Designing a nanobody against a Sphingomonas DUF1311 domain-containing protein

A binder at this site has to cover a surface where oily and polar groups lie side by side, spread over a helix, strands and loops. Burying hydrocarbon is favorable, but covering a polar group is costly unless it finds a hydrogen-bond partner. The target is a DUF1311 domain-containing protein from Sphingomonas, and the binder is a nanobody. All structures and binding outcomes here are computed, not measured.

Target sequence: MMRQKLALIFCGSMLLHSPTLAQAVPEGMQKEASGASDICGVVGQNALAIREKLRADPTIDEEPSGSSRFETYFSKVETIQWTVTTKADAAYPAVTCVHLFESGGGTDMNRQMRCDASQNACDSLFLEFQAHDEQIKRQLRGG

Starting nanobody: QVQLQESGGGLVQPGGSLRLSCAASGTIFGSLLVGWYRQAPGKERELVASIIMRVATIYAESVEGRFTISRDNVKNTLYLQMNSLKPEDTAMYYCRDNFTESWGQGTQVTVSS

Predicted complex (target, then binder):
């Protein structure tokens, strides 16, 4: 009982790779481990460079943060706050900003972050500030 | 850690006024959100008023036009001016910022005829 075997010729086609799964970056976070970052209009090569620019800008004031983990800075001309980690924070060095602005008949908010620490420390810092932002968004919507 | 101390509560007639104060010990309010909350007996704690980023103010609908929140960064103090007080405003009042996880003892406001 002889069965003829069909020879399947596999033509090795390079299938286009599926796009690399984009890392899920939570809304409002911008993480760049290299190259310059723009953090609410303050541009620098890394978090410490941005901190130096914040301290040198006459339109920006430092205010006490109430925490050893952070320095805080406020714009005199726009509704922007920058928060910079100190060496007391696991996500050192990092800078994040939040901008409140009018949009569509209401108040909107945008957060940007540059974090030059380990991925785990940076993720933890982001989640902490995301929780603060959710509280603020609830209040802005009539909470 | 920052400790918050509420004061200025008391007994007042309907239509009266009070000003509540919240002083921080240690370093100043440097947070994104500072606010006043209240809790009446048997009710959940509710937002009364808040200041977001030194400039944006939010009020509960029940107090809008009657209460004014303000902040003095030099004195490190948050205020709540309460005018046209009603019996429904009777509660324990608390201040809080978004970096502080604990509540203070609060200050009692009682509005009764």
């Amino acid at each position: 009982m002889m069965r003829q075997k069909l020879a399947l010729i596999f033509c090795g086609s390079m299938l286009l790779h599926s796009p690399t799964l984009a890392q899920a970056v939570p809304e409002g976070m911008q993480k760049e481990a290299s190259g310059a970052s723009d953090i609410c209009g303050v541009v620098g090569q890394n978090a410490l460079a941005i901190r130096e620019k914040l301290r040198a800008d006459p339109t920006i004031d430092e205010e006490p943060s109430g925490s050893s983990r952070f320095e805080t800075y406020f714009s005199k001309v726009e509704t922007i706050q920058w928060t910079v980690t100190t060496k007391a924070d696991a996500a050192y060095p990092a800078v994040t900003c939040v901008h409140l602005f009018e949009s569509g008949g209401g108040t909107d908010m945008n957060r940007q972050m540059r974090c030059d620490a380990s991925q785990n420390a940076c993720d933890s810092l982001f989640l902490e500030f995301q929780a603060h932002d959710e509280q603020i968004k609830r209040q802005l919507r009539g909470g | 850690q920052v400790q918050l101390q509420e004061s200025g509560g008391g007994l007042v007639q309907p239509g009266g006024s009070l000003r509540l104060s919240c002083a921080a010990s240690g370093t100043i309010f440097g947070s994104l959100l500072v606010g006043w909350y209240r809790q009446a007996p048997g009710k959940e704690r509710e937002l009364v008023a808040s200041i977001i980023m030194r400039v944006a103010t939010i009020y509960a609908e029940s107090v809008e036009g009657r209460f004014t929140i303000s902040r003095d960064n030099v004195k490190n103090t948050l205020y709540l001016q309460m005018n046209s007080l009603k019996p429904e405003d009777t509660a324990m009042y608390y201040c809080r910022d978004n970096f502080t996880e604990s509540w203070g003892q609060g200050t009692q406001v009682t509005v009764s005829s």

Numbering is sequential along each chain, not by an antibody scheme. At the start, the nanobody's CDR1 touches target P64, Q81 and the helix carrying Q135, I136 and Q139. CDR2 spans that helix and the strands, while F99 in CDR3 meets target F70 and H132. Every change is in the nanobody, and each mutant is compared with the baseline, the best design so far.

F29P/L33V, in CDR1, is predicted to bind worse than the start. L33 lies against target Q135 and Q139, whereas the shorter valine reaches I136 instead. Proline meets target S67, where F29 only grazed P64, and binder L32 trades Q81 for V98. Lost reach along the helix may be the cost, though proline could also contribute.

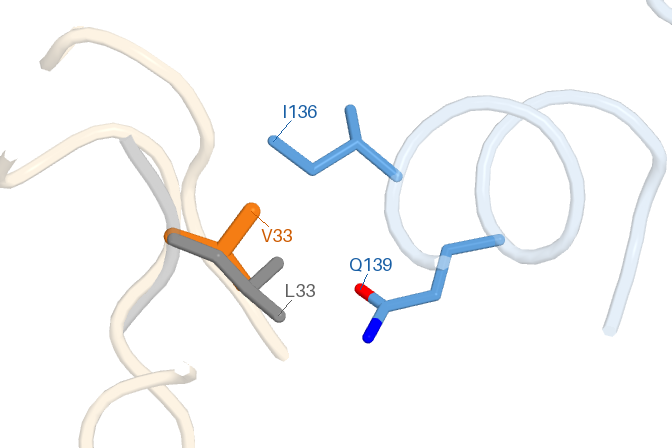
L33V near target I136 and Q139, with the old binder laid onto the new pose, the old side chain gray, the new one orange and target residues blue. In every panel, a dashed line is a polar contact in that particular model; the description keeps to bonds found in a majority of the models.

G30A/A56V is a better predicted binder and becomes the baseline. Glycine 30 only brushes the target, but alanine rests against S65 and T72, and its backbone hydrogen-bonds to Q81. In CDR2, valine 56 comes lightly against target L100 and L140, where alanine had no steady contact. Both add a little hydrocarbon, and either could be responsible.

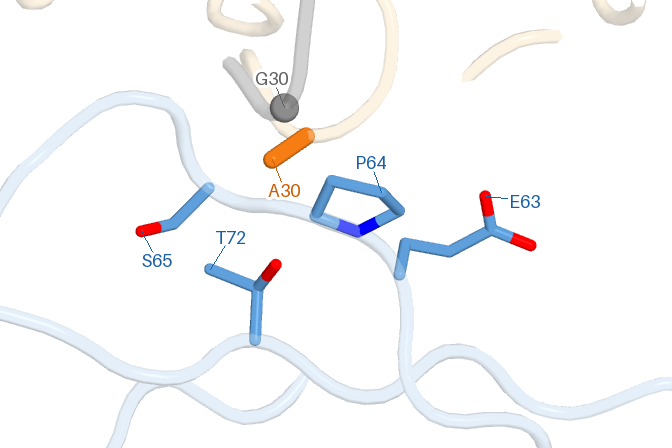
G30A with target E63, P64, S65 and T72.

With I52W/I58T in CDR2, the nanobody is predicted to bind far worse. I52 normally sits on target I136 and L140, and I58 skims Q139. The mutant has no reliable pose, so its contacts are unknown. Tryptophan may be too bulky for a space that suits isoleucine.

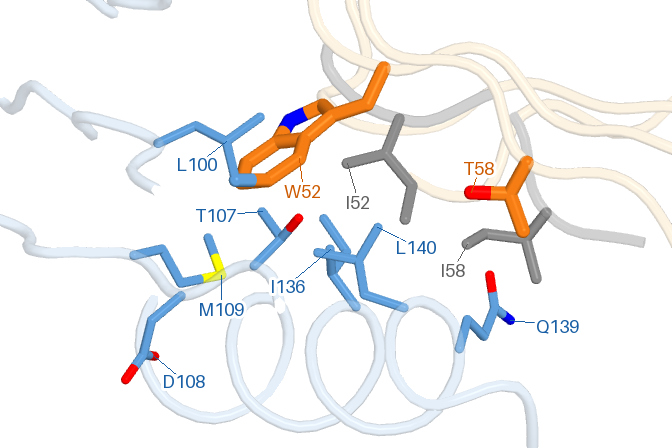
I52W/I58T amid target residues including L100, I136, Q139 and L140.

G26D/L33V is a poorer predicted binder. Aspartate in CDR1 contacts target P64, where glycine grazed G66. Valine 33 keeps I136 but gives up Q139. Framework L47 also leaves Q139, and binder N98 loses its backbone hydrogen bond to H132. Both mutants containing L33V fall behind, suggesting that leucine's length matters.

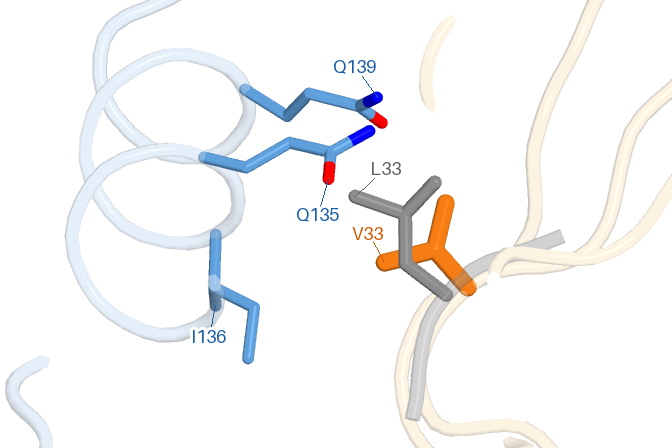
L33V beside target Q135, I136 and Q139.

L32S/S50G is predicted to bind worse. L32 covers target Q81, V98 and I136, while the small, polar serine hardly reaches Q81 and I136. Glycine at CDR2 position 50 lacks the hydroxyl that hydrogen-bonds to target Q139. The pose shifts, and binder L33 and Y37 lose Q139 too. Lost packing and lost hydrogen bonds are both plausible causes.

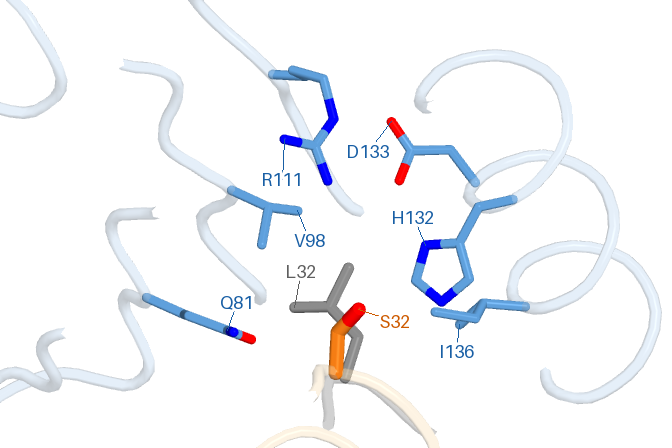
L32S among target residues including Q81, V98, H132 and I136.

For T27R/I52T, predicted binding is far worse. In the baseline, CDR1 residue T27 touches target G66 and I52 covers I136 and L140, but the mutant cannot be placed with confidence. Threonine would bring a hydroxyl to an oily patch, although the large, charged arginine could also be responsible.

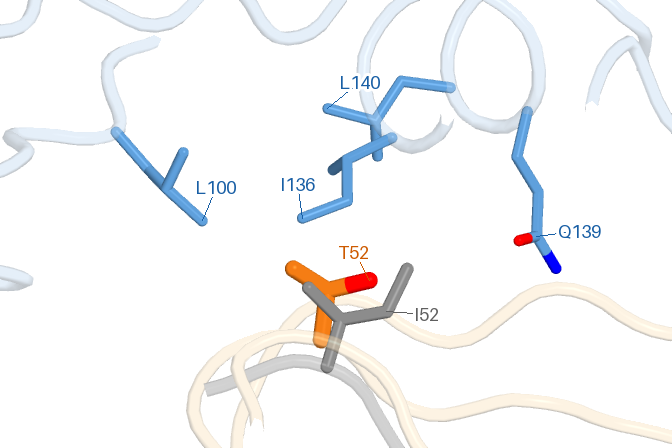
I52T with target L100, I136, Q139 and L140.

A30G/I52V is predicted to bind about as well as the baseline, which stays. Glycine loses target S65 and T72 but keeps the backbone bond to Q81. Valine holds I136 and releases L140. Valine resembles threonine in shape, so its tolerance hints that position 52 needs a nonpolar side chain of moderate size.

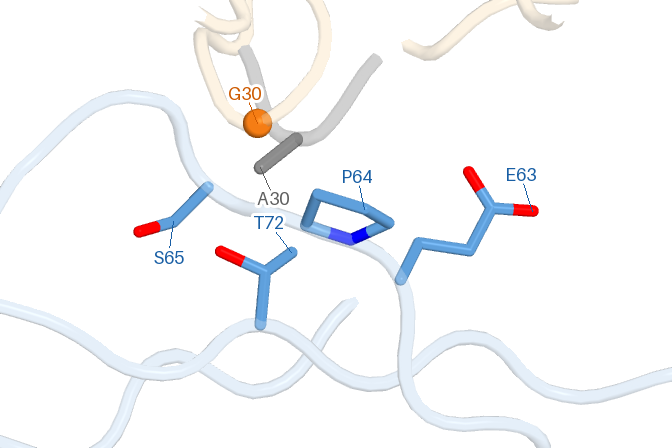
A30G against target E63, P64, S65 and T72.

N98L/F99H, in CDR3, leaves predicted binding about the same and is not kept. Leucine replaces a backbone hydrogen bond to target H132 with packing against H132 and Q135. Histidine only grazes H132, whereas F99 met F70, F129 and H132. A gain at one position may offset a loss at the other.

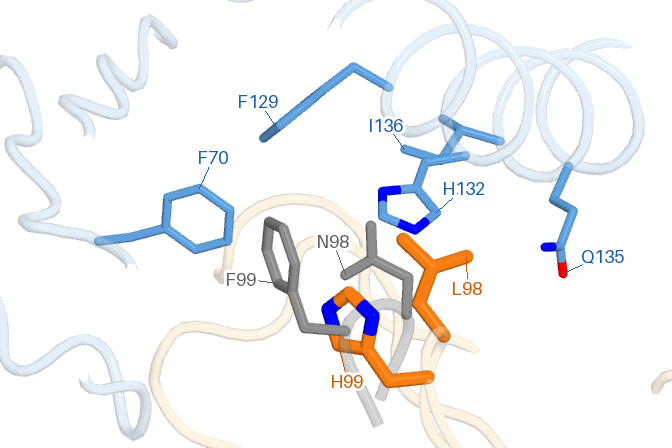
N98L/F99H with target F70, F129, H132, Q135 and I136.

L32P/F99W is predicted to bind better, and both changes are carried forward. Tryptophan retains target F70, F129 and H132, and its larger ring extends to T72. Proline keeps Q81 and I136 while losing V98, and binder R54 gains packing against target E63. Broader aromatic coverage could explain the result, as could proline stiffening CDR1.

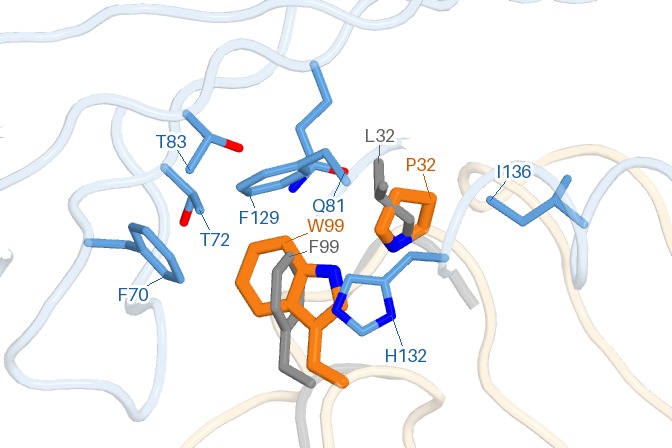
L32P/F99W with target residues including F70, T72, Q81, F129, H132 and I136.

F29A/A30G is neither a better nor a poorer predicted binder, so the baseline stands. F29 has no steady contact, and alanine merely brushes target E63 and P64. Glycine 30 loses S65, keeps the Q81 bond and adds a backbone-to-backbone hydrogen bond with P64. Neither the ring at 29 nor the methyl at 30 appears essential.

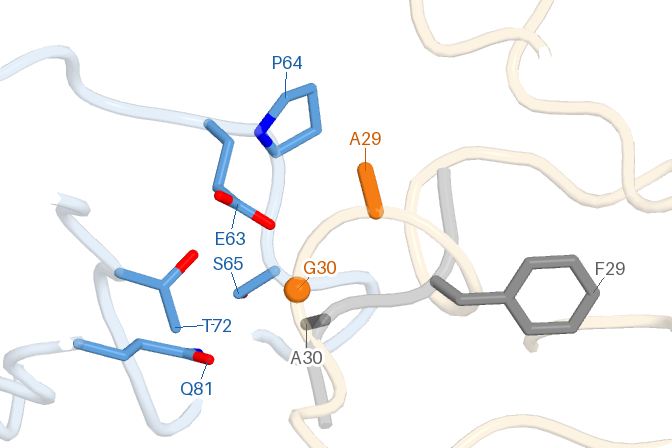
F29A/A30G near target E63, P64, S65, T72 and Q81.

D97S/N98I, in CDR3, is a better predicted binder and takes over as the baseline. Isoleucine exchanges asparagine's hydrogen bonding with target H132 for packing along H132, Q135 and I136. Elsewhere, binder A30 gains F74 and W99 trades F129 for S65, while L33 loses Q135 and R54 loses its packing on E63. Nonpolar coverage of the helix is an attractive explanation. Position 97 has no steady contact either way, but removing its charge could matter too.

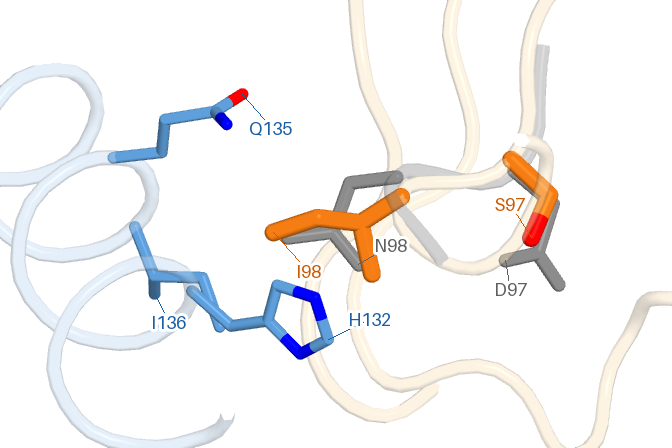
D97S/N98I by target H132, Q135 and I136.

L33K/M53L is predicted to bind far worse. Lysine still touches target I136 and Q139, but brings a charge beside them. Leucine 53 keeps methionine's contacts with T79, Q81, V98 and L100, yet misses I80. Binder Y37 and S50 both lose their hydrogen bonds to Q139, and P32 leaves I136. Disruption around Q139 may matter most, though the two changes cannot be separated.

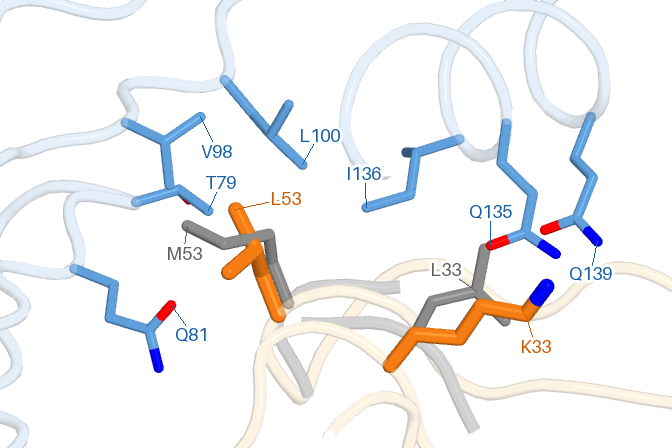
L33K/M53L with target T79, Q81, V98, L100, Q135, I136 and Q139.

F29Y/S50R is a far poorer predicted binder. In the baseline, F29 lightly touches target F74 and S50 hydrogen-bonds to Q139. No dependable pose emerges for the mutant. Arginine may not fit where serine sits, but an effect of tyrosine cannot be excluded.

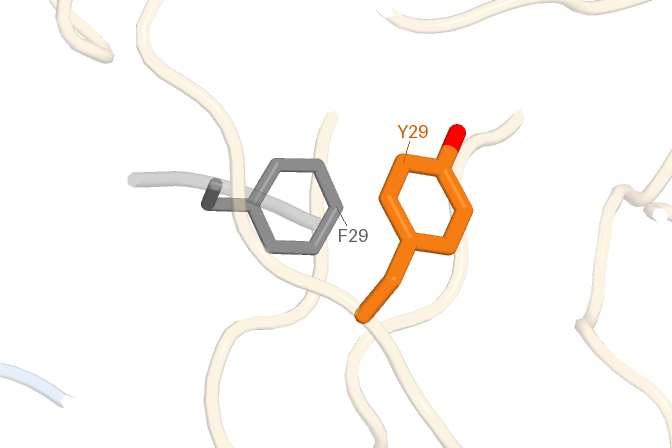
F29Y, with the mutant laid onto the earlier design's pose and no target residue close enough to draw.

F29Y/S50G is also predicted to bind far worse. Tyrosine grazes target F74 just as phenylalanine does, while glycine forfeits the bond to Q139. Binder Y37 switches its hydrogen bond from Q139 to Q135, L33 loses Q139 and P32 loses I136, though W99 gains T83. Every mutant replacing S50 falls behind, with or without F29Y, which points to a role for its hydroxyl.

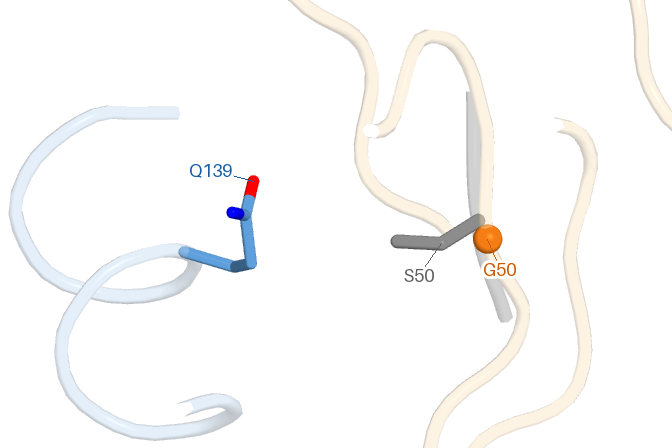
S50G beside target Q139.

A30H/V56I is a far poorer predicted binder. Histidine keeps target F74 and the backbone bond to Q81, hydrogen-bonds to E63, and packs against E63 and P64 in place of S65 and T72. Isoleucine 56 settles on target L140 while binder I58 loses it. These contacts do not explain so large a drop, although crowding at either position is possible.

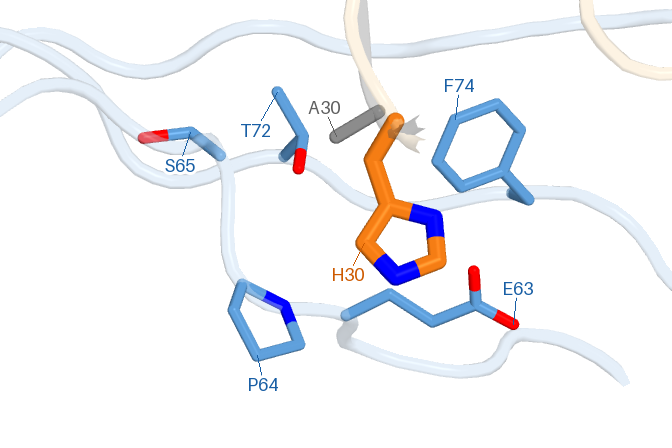
A30H with target E63, P64, S65, T72 and F74.

The best design overall carries G30A/L32P/A56V/D97S/N98I/F99W. It is predicted to bind far better than the start, with a confidently modelled interface.

Final nanobody: QVQLQESGGGLVQPGGSLRLSCAASGTIFASPLVGWYRQAPGKERELVASIIMRVVTIYAESVEGRFTISRDNVKNTLYLQMNSLKPEDTAMYYCRSIWTESWGQGTQVTVSS

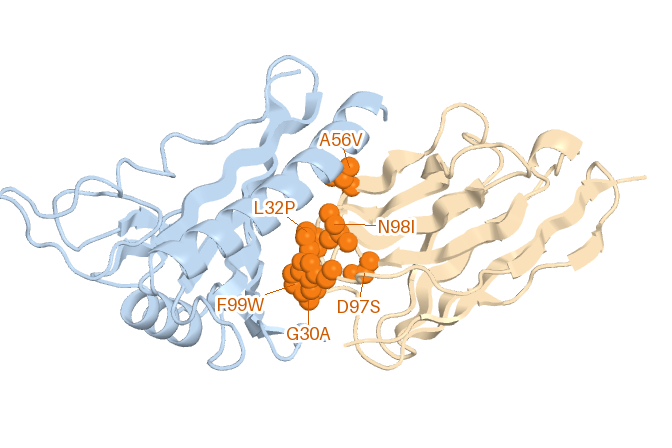
The final complex, with the target pale blue, the binder pale orange and side chains that differ from the start as orange spheres.

The predictions favor a binder that covers the target helix with aliphatic side chains while satisfying its Q139. That means hydroxyls at binder Y37 and S50, leucine at 33, isoleucine at 98, and isoleucine or valine at 52, facing target I136. Away from the helix, the favored design keeps M53 across the strands, a salt bridge from R54 to target E63, and tryptophan at 99 against target F70 and T72. Position 30 seems best kept small, with its backbone bonded to target Q81, and proline at 32 and valine at 56 fit well.

The predictions disfavor shortening or charging position 33, replacing S50, placing a bulky or polar residue at 52, and pairing larger residues at 30 and 56. Because the changes come in pairs, each single-position preference remains an inference.